The target is a helix-turn-helix protein from Chitinophagaceae, a family of bacteria, and the site on it is awkward because it is greasy and charged at once. Leucines, phenylalanines and a proline give a binder something to bury against, but lysine, arginine, histidine and acidic residues sit among them. A binder has to cover the greasy part without leaving those charges unanswered.

Target sequence: MLRLVSQPSMDKEQKLILQKKLGARLQQLRESQKLALRELSYRCNLDHSKIGKIEKGRMNITLNTLFELSDALQVHPRDLFEFDVEPVVAVAVAE

The binder is a 64-residue minibinder made of short helices.

Starting binder sequence: SLLEEVRREVDEAVRNPTPESGRRAERAYYRLLGEEPEELSDEELLIIGMSTEEAKAYLRARNA

In the starting model, the binder's first helix lies along the target's Phe81 and its neighbors. Binder Leu3, Val6, Val10 and Val14 supply greasy contacts, while binder Arg7 and Asp11 form salt bridges with target Glu82 and Arg78. On the second helix, binder Tyr29 covers target Leu63 and Leu66, and Leu32 and Leu33 meet target Leu18. Binder Glu35 pairs with target Lys15, Ile48 rests on target Leu63, and Thr52 hydrogen-bonds to target Asp71. These structures and the binding effects below, however plausible, are computed and not measured.

The first design carries R7H + E26A + L32M, and the comment on it is that the set seems to hurt predicted binding badly. The model no longer places the binder with confidence, so there are no new contacts to trust. In the incumbent, Arg7 pairs with target Glu82 and its side chain hydrogen-bonds to the backbone of target Phe81 and Phe83. Histidine is smaller and less reliably charged, which may contribute, but the three mutations are not separated.

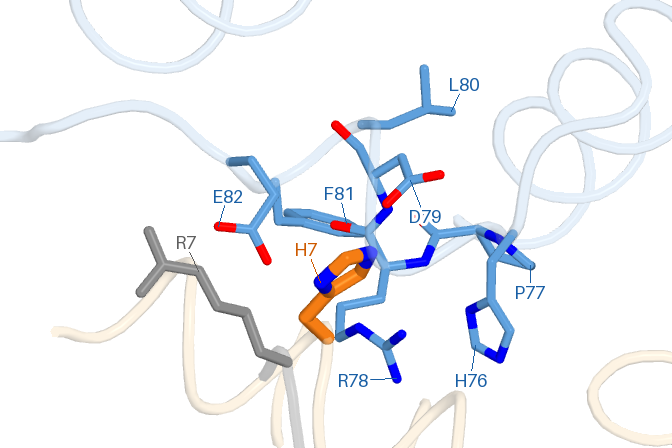
R7H beside target Pro77, Arg78, Phe81 and Glu82, laid onto the earlier design's pose, with the old side chain gray, the new one orange and the target blue. Only one of the repeated predictions is pictured each time, with dashes for its possible hydrogen bonds; the discussion ignores those that don't recur across predictions.

It is Y29D + L32A + I48R whose consequences come next: computed binding worsens sharply, and the starting design remains the incumbent. Tyr29, on the second helix, had covered target Ile61, Thr62, Leu63, Leu66 and Phe81, and Ile48, on the third, had rested on target Leu63 and Asn64. No confident placement survives. Putting charge at two greasy contacts and shrinking a third probably costs burial.

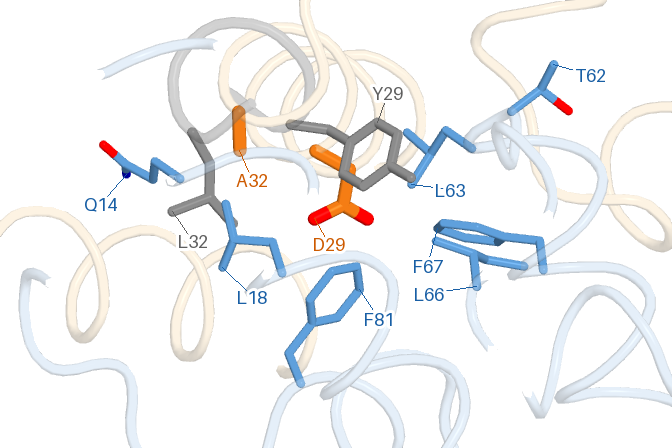
Y29D and L32A near target Leu18, Leu63, Leu66 and Phe81, laid onto the earlier design's pose.

Probably, A25F + L32F + I47S leaves the binder holding the target less tightly, a plain predicted loss. Here the pose is readable. Phe25 now covers target Leu63, Phe67 and Phe81, and Phe32 reaches target Phe81 and Phe83 as well as Leu18. Position 47 has no steady target contact either way. Meanwhile binder Asp11 loses its contacts with target His76, and Leu33 leaves target Leu18. The larger rings may gain surface at their neighbors' expense.

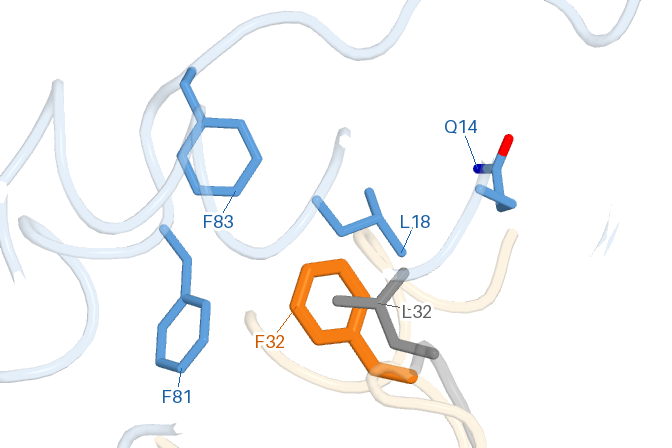
L32F near target Gln14, Leu18, Phe81 and Phe83.

On L32R + G49Y the comment is that the pair seems to hurt predicted binding, and by a wide margin. Leu32 had packed on target Leu18, with its backbone hydrogen-bonded to target Gln14; Gly49, in a loop, had only grazed target Phe67. The binder's placement becomes uncertain. A charged arginine is a poor replacement for leucine against target Leu18, though the new tyrosine may share the blame.

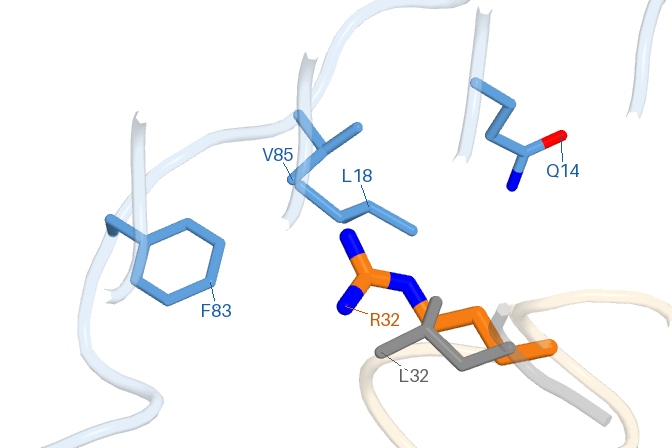
L32R near target Gln14, Leu18, Phe83 and Val85, laid onto the earlier design's pose.

It is L3A + E35A that is tested next, and modelled binding worsens greatly. Leu3, near the start of the first helix, had packed on target Phe81 and Phe83, while Glu35, in the loop after the second, had held its salt bridge with target Lys15. Alanine is too small to fill the first role and has no charge for the second. With no confident pose to inspect, the two losses can't be weighed separately.

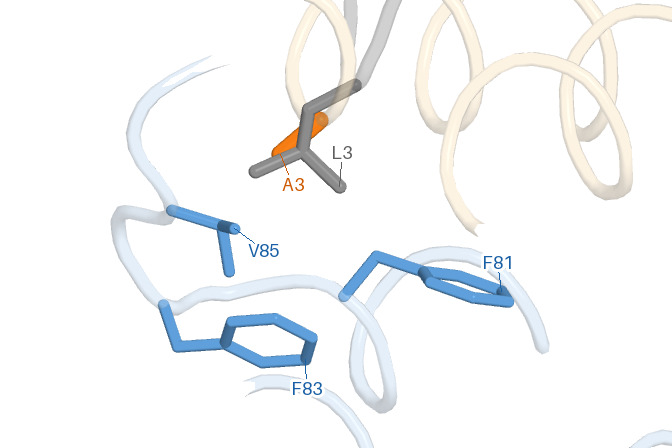
L3A near target Phe81, Phe83 and Val85.

Probably, L32I + E35M leaves the binder gripping the target much less tightly, so the incumbent stands. Isoleucine keeps position 32 greasy, but methionine at 35 can't pair with target Lys15 as glutamate did. That lost charge is a reasonable suspect. Still, the model gives no dependable arrangement, and the change of side-chain shape at 32 is not ruled out.

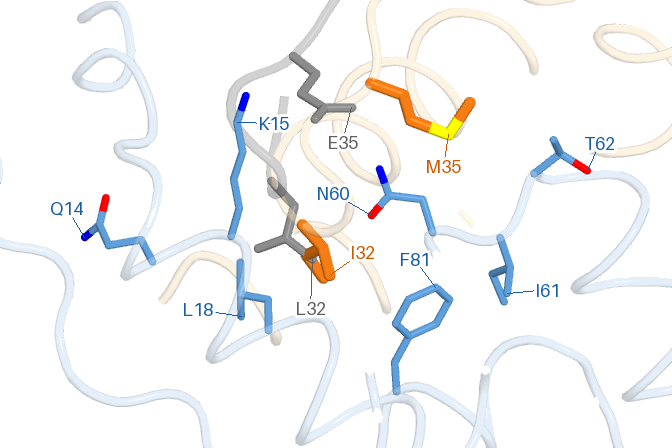
L32I and E35M near target Gln14, Lys15, Leu18 and Phe81.

The comment on D11E + G34V is that the two together seem to hurt predicted binding severely. In the incumbent, binder Asp11 sits on the first helix, bridging to target Arg78 and hydrogen-bonding to target His76, while binder Gly34 lightly touches the target's own Asp11. Glutamate preserves the negative charge, so charge alone doesn't explain the drop. Its extra length, or valine's bulk in the loop, might, but no confident pose remains to show which.

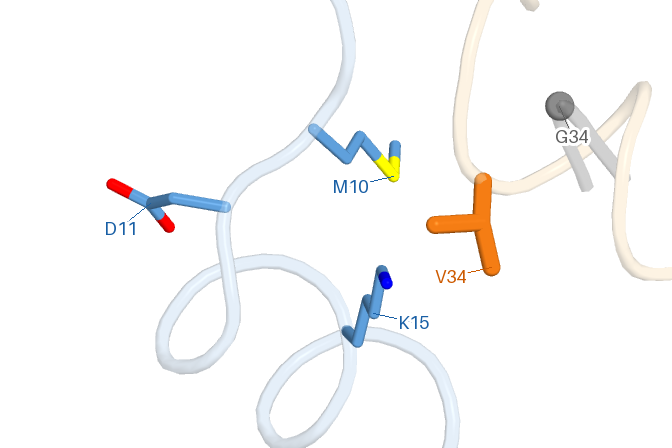
G34V near the target's Met10, Asp11 and Lys15.

It is E26Q + L32K whose effect is reported now: expected binding worsens markedly, and the incumbent is unchanged. Glu26, on the second helix, had made only a faint contact with target Leu63. Position 32 is the more exposed to trouble, since lysine brings a charge to the place where leucine met target Leu18. That is an inference from chemistry alone, as the binder is no longer placed reliably.

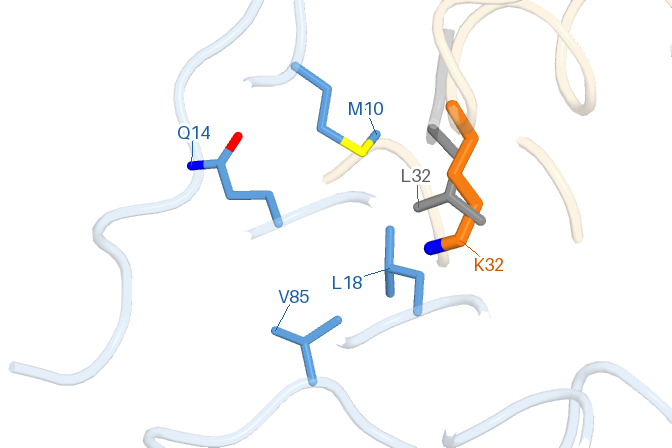
L32K near target Met10, Gln14, Leu18 and Val85.

Probably, R7A + A25S leaves the binder holding the target about as tightly as before, and the incumbent is kept. Ala7 gives up the salt bridge with target Glu82 and the hydrogen bonds to the backbone of target Phe81 and Phe83, keeping only a light touch on target Arg78. Ser25 brushes target Leu63 and Phe67. Elsewhere, binder Val10 now packs on target Phe81 and binder Tyr30 hydrogen-bonds to the backbone of target Leu63. These gains may offset the loss of arginine.

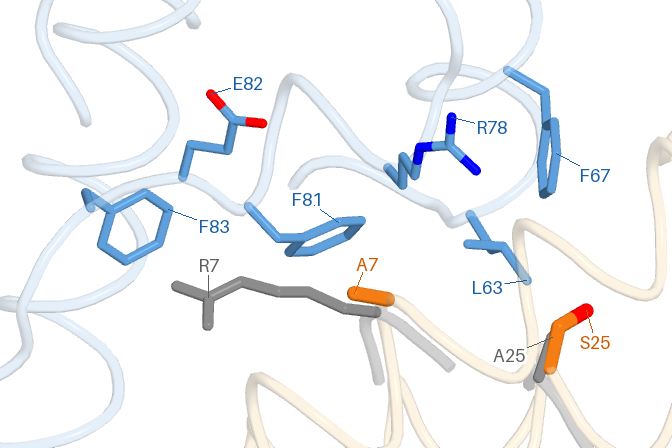
R7A and A25S near target Leu63, Arg78, Phe81 and Glu82.

On E26N + L45Y the comment is that the pair seems to help predicted binding, a plain gain, and this design becomes the incumbent. The contacts offer little explanation. Asn26 touches target Leu63 as faintly as glutamate did, and position 45, on the third helix, has no steady target contact before or after. Which mutation matters is unresolved.

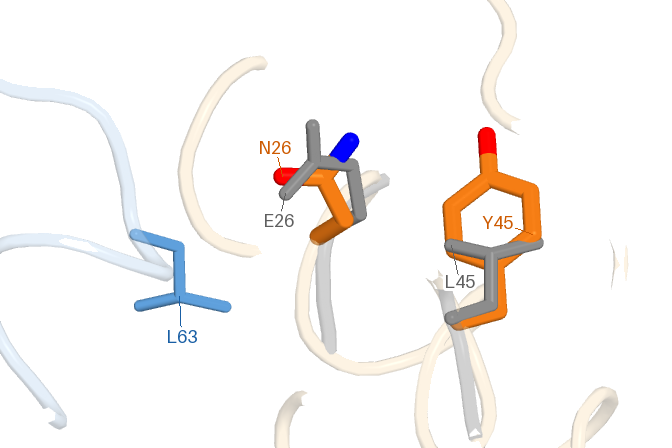
E26N and L45Y, with target Leu63 drawn.

It is R7M + V10P, built on that new incumbent, that follows, and computed binding worsens by a large margin. Arg7 had its charged and hydrogen-bonding roles, and Val10, one turn along the same helix, had packed on target Phe67, Pro77 and Arg78. Proline commonly disrupts the middle of a helix, which may explain why no confident pose is found. Methionine also removes the charge facing target Glu82.

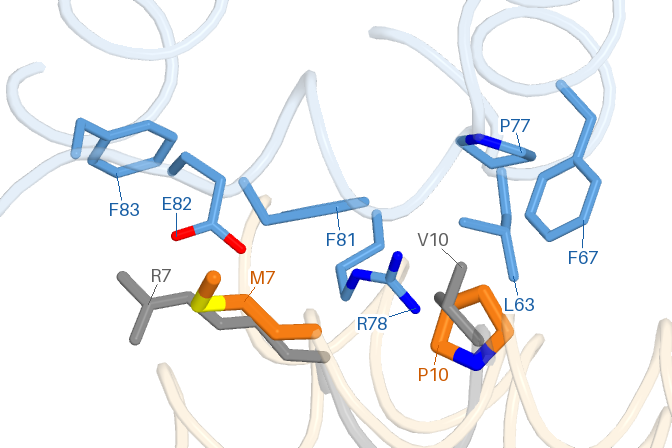
R7M and V10P near target Phe67, Pro77, Arg78 and Phe81, laid onto the earlier design's pose.

Probably, R7A + L33M + I48A leaves the binder holding the target far less tightly. Met33 still packs on target Leu18, and Ala48 still meets target Phe67. The clearer change is at position 7, where the salt bridge and hydrogen bonds vanish, and binder Val10 also loses target Arg78. Losing arginine's charge is a plausible cause, though the same R7A was predicted to be tolerated beside A25S, so its cost seems to depend on context.

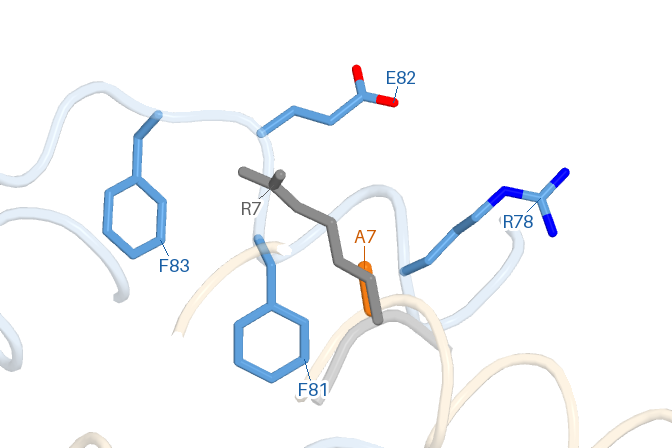
R7A near target Arg78, Phe81, Glu82 and Phe83.

The comment on L32M + I48M is that together they seem to help predicted binding plainly, and both are carried forward in a new incumbent. Met32 keeps target Leu18 and adds Phe81. Met48 extends a contact with target Phe67 to include Leu63 and Asn64. Binder Val14 lets go of target Phe67 in exchange. Long, greasy methionines probably suit this surface, but the two are not tested apart.

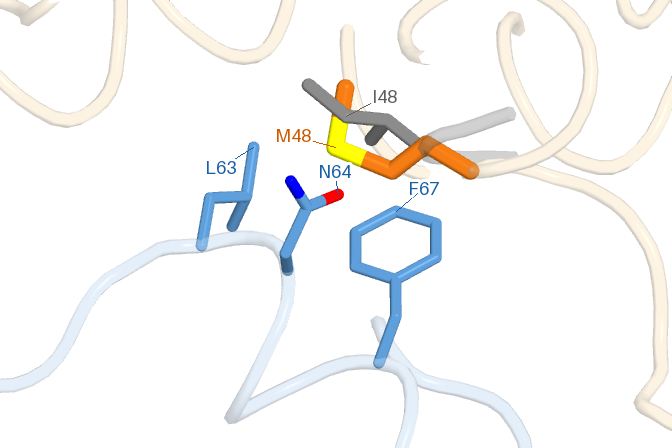
I48M near target Leu63, Asn64 and Phe67.

It is R7M + L33W whose consequences are read next: modelled binding worsens plainly, and the incumbent stays. Met7 retains only the packing on target Phe81. Trp33 spreads over target Lys15, Leu18, Gln19 and Asn60, yet binder Glu35 stops packing on target Lys15. The broader tryptophan contact evidently doesn't make up for what is lost, and the missing charge at position 7 may be part of that.

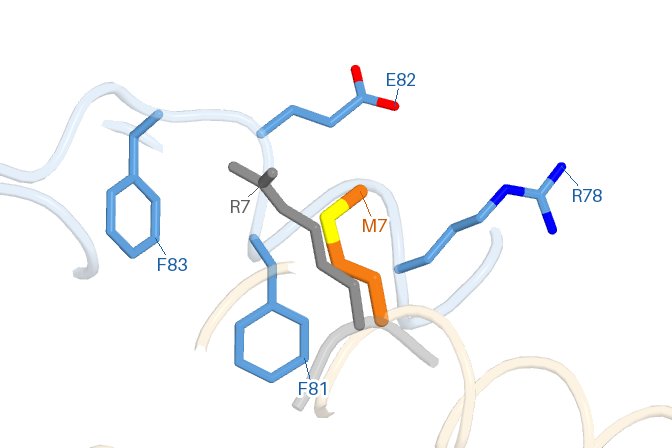
R7M near target Arg78, Phe81, Glu82 and Phe83.

Probably, L3M + R7S leaves the binder holding the target less tightly, again a plain loss. Met3 does well on contacts, keeping target Phe81 and Phe83 and adding Val85. Ser7, short and uncharged, merely skims target Arg78 and loses the pairing with target Glu82. The contacts therefore point toward position 7, without proving it.

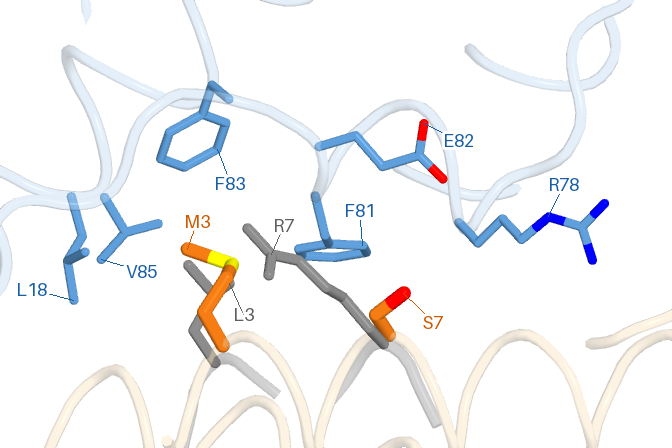
L3M and R7S near target Phe81, Glu82, Phe83 and Val85.

On I47T + T52M + A55V the comment is that the trio seems to help predicted binding, a plain improvement, and it becomes the incumbent. Positions 47 and 55 have no steady target contact in either version. At 52, on the fourth helix, threonine's hydrogen bond to target Asp71 gives way to one from the methionine's backbone. Binder Leu3 also gains target Val85. None of this singles out a cause.

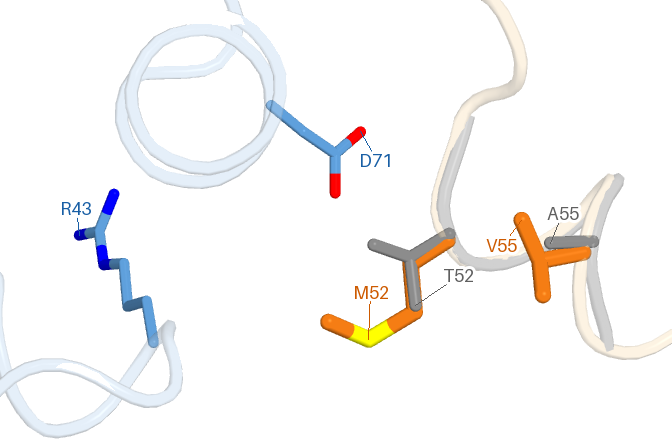
T52M and A55V near target Arg43 and Asp71.

It is V14A + N26S + M48E that comes next, and expected binding worsens greatly. Glu48 only skirts target Thr62, Leu63 and Asn64, where methionine had packed on Leu63 and Phe67. Ala14 keeps target Pro77 but loses His76, and Ser26 still barely meets target Leu63. A negative charge in a greasy contact is the likeliest problem, though the smaller side chain at 14 may add to it.

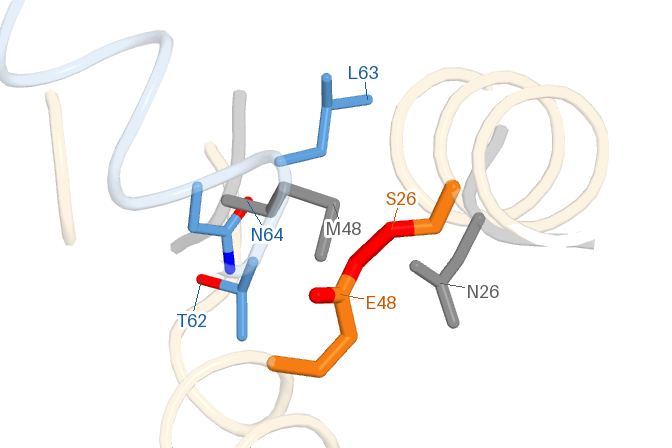
M48E and N26S near target Thr62, Leu63 and Asn64, with the old binder laid onto the new pose.

Probably, Y29F + S51Y leaves the binder holding the target much less tightly. Phe29 keeps all the greasy neighbors and adds target Leu22, but without the hydroxyl it loses the hydrogen bond to the backbone of target Ile61. Tyr51 packs on target Phe67, Glu68 and Asp71, while binder Glu54 ends up close to target Asp71, where like charges repel. Either change could contribute.

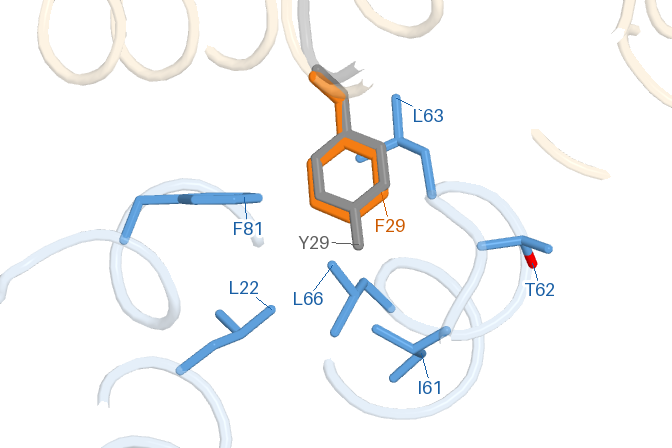
Y29F near target Leu22, Ile61, Leu63, Leu66 and Phe81.

The comment on V10I + L33W is that the pair seems to hurt predicted binding heavily, leaving the incumbent in place. Ile10 touches the same target residues as valine: Phe67, Pro77, Arg78 and Phe81. Trp33 gains target Lys15, Gln19 and Asn60, but binder Leu3 loses Val85, Arg7 stops packing on Glu82, and Glu35 stops packing on Lys15. The bulk of tryptophan may disturb these neighbors.

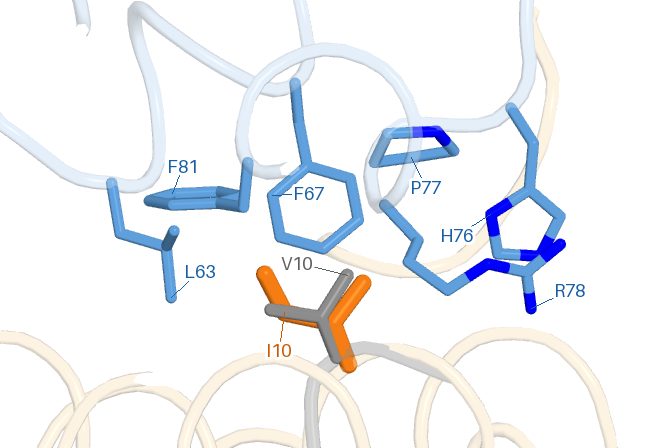
V10I near target Phe67, Pro77, Arg78 and Phe81.

The overall best is therefore the design that adds I47T + T52M + A55V to the earlier E26N + L45Y and L32M + I48M. It is predicted to bind far better than the starting design, with a confidently modelled interface.

Final binder sequence: SLLEEVRREVDEAVRNPTPESGRRANRAYYRMLGEEPEELSDEEYLTMGMSMEEVKAYLRARNA

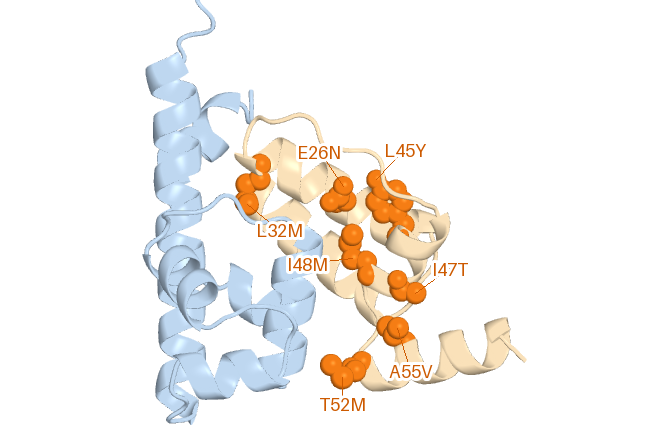
The whole final complex, with the target pale blue, the binder pale orange and the side chains that differ from the start shown as orange spheres.

What this target wants, as far as the predictions go, is a greasy face with a few well-placed charges. On the first helix they favor leucine at 3 and valine at 10 against target Phe81 and its neighbors; valine at 6 packs there too but is never varied. Arginine at 7 is favored for target Glu82, since five of the six designs that replace it do worse and the sixth only holds level, though every one carries other mutations. Aspartate at 11 and glutamate at 35 answer target Arg78 and Lys15, and their replacements fare badly, also in company.

On the second helix, tyrosine at 29 offers both an aromatic ring and a hydrogen bond, and neither aspartate nor phenylalanine is predicted to replace it well in the pairings tried. Position 32 favors a flexible greasy side chain: methionine succeeds beside M48 but not beside R7H and E26A, so it depends on its partners. Leucine at 33 looks safer than tryptophan, which accompanies a loss both times. Methionine at 48 suits target Leu63 and Phe67. The gains that come with changes at 26, 45, 47, 52 and 55 are real in the predictions but poorly explained by contacts.

The predictions advise against charge at 32 or 48, proline at 10, and bulk that wins new contacts by disturbing old ones. Because nearly every lesson comes from combined mutations, single changes would be the most useful next test.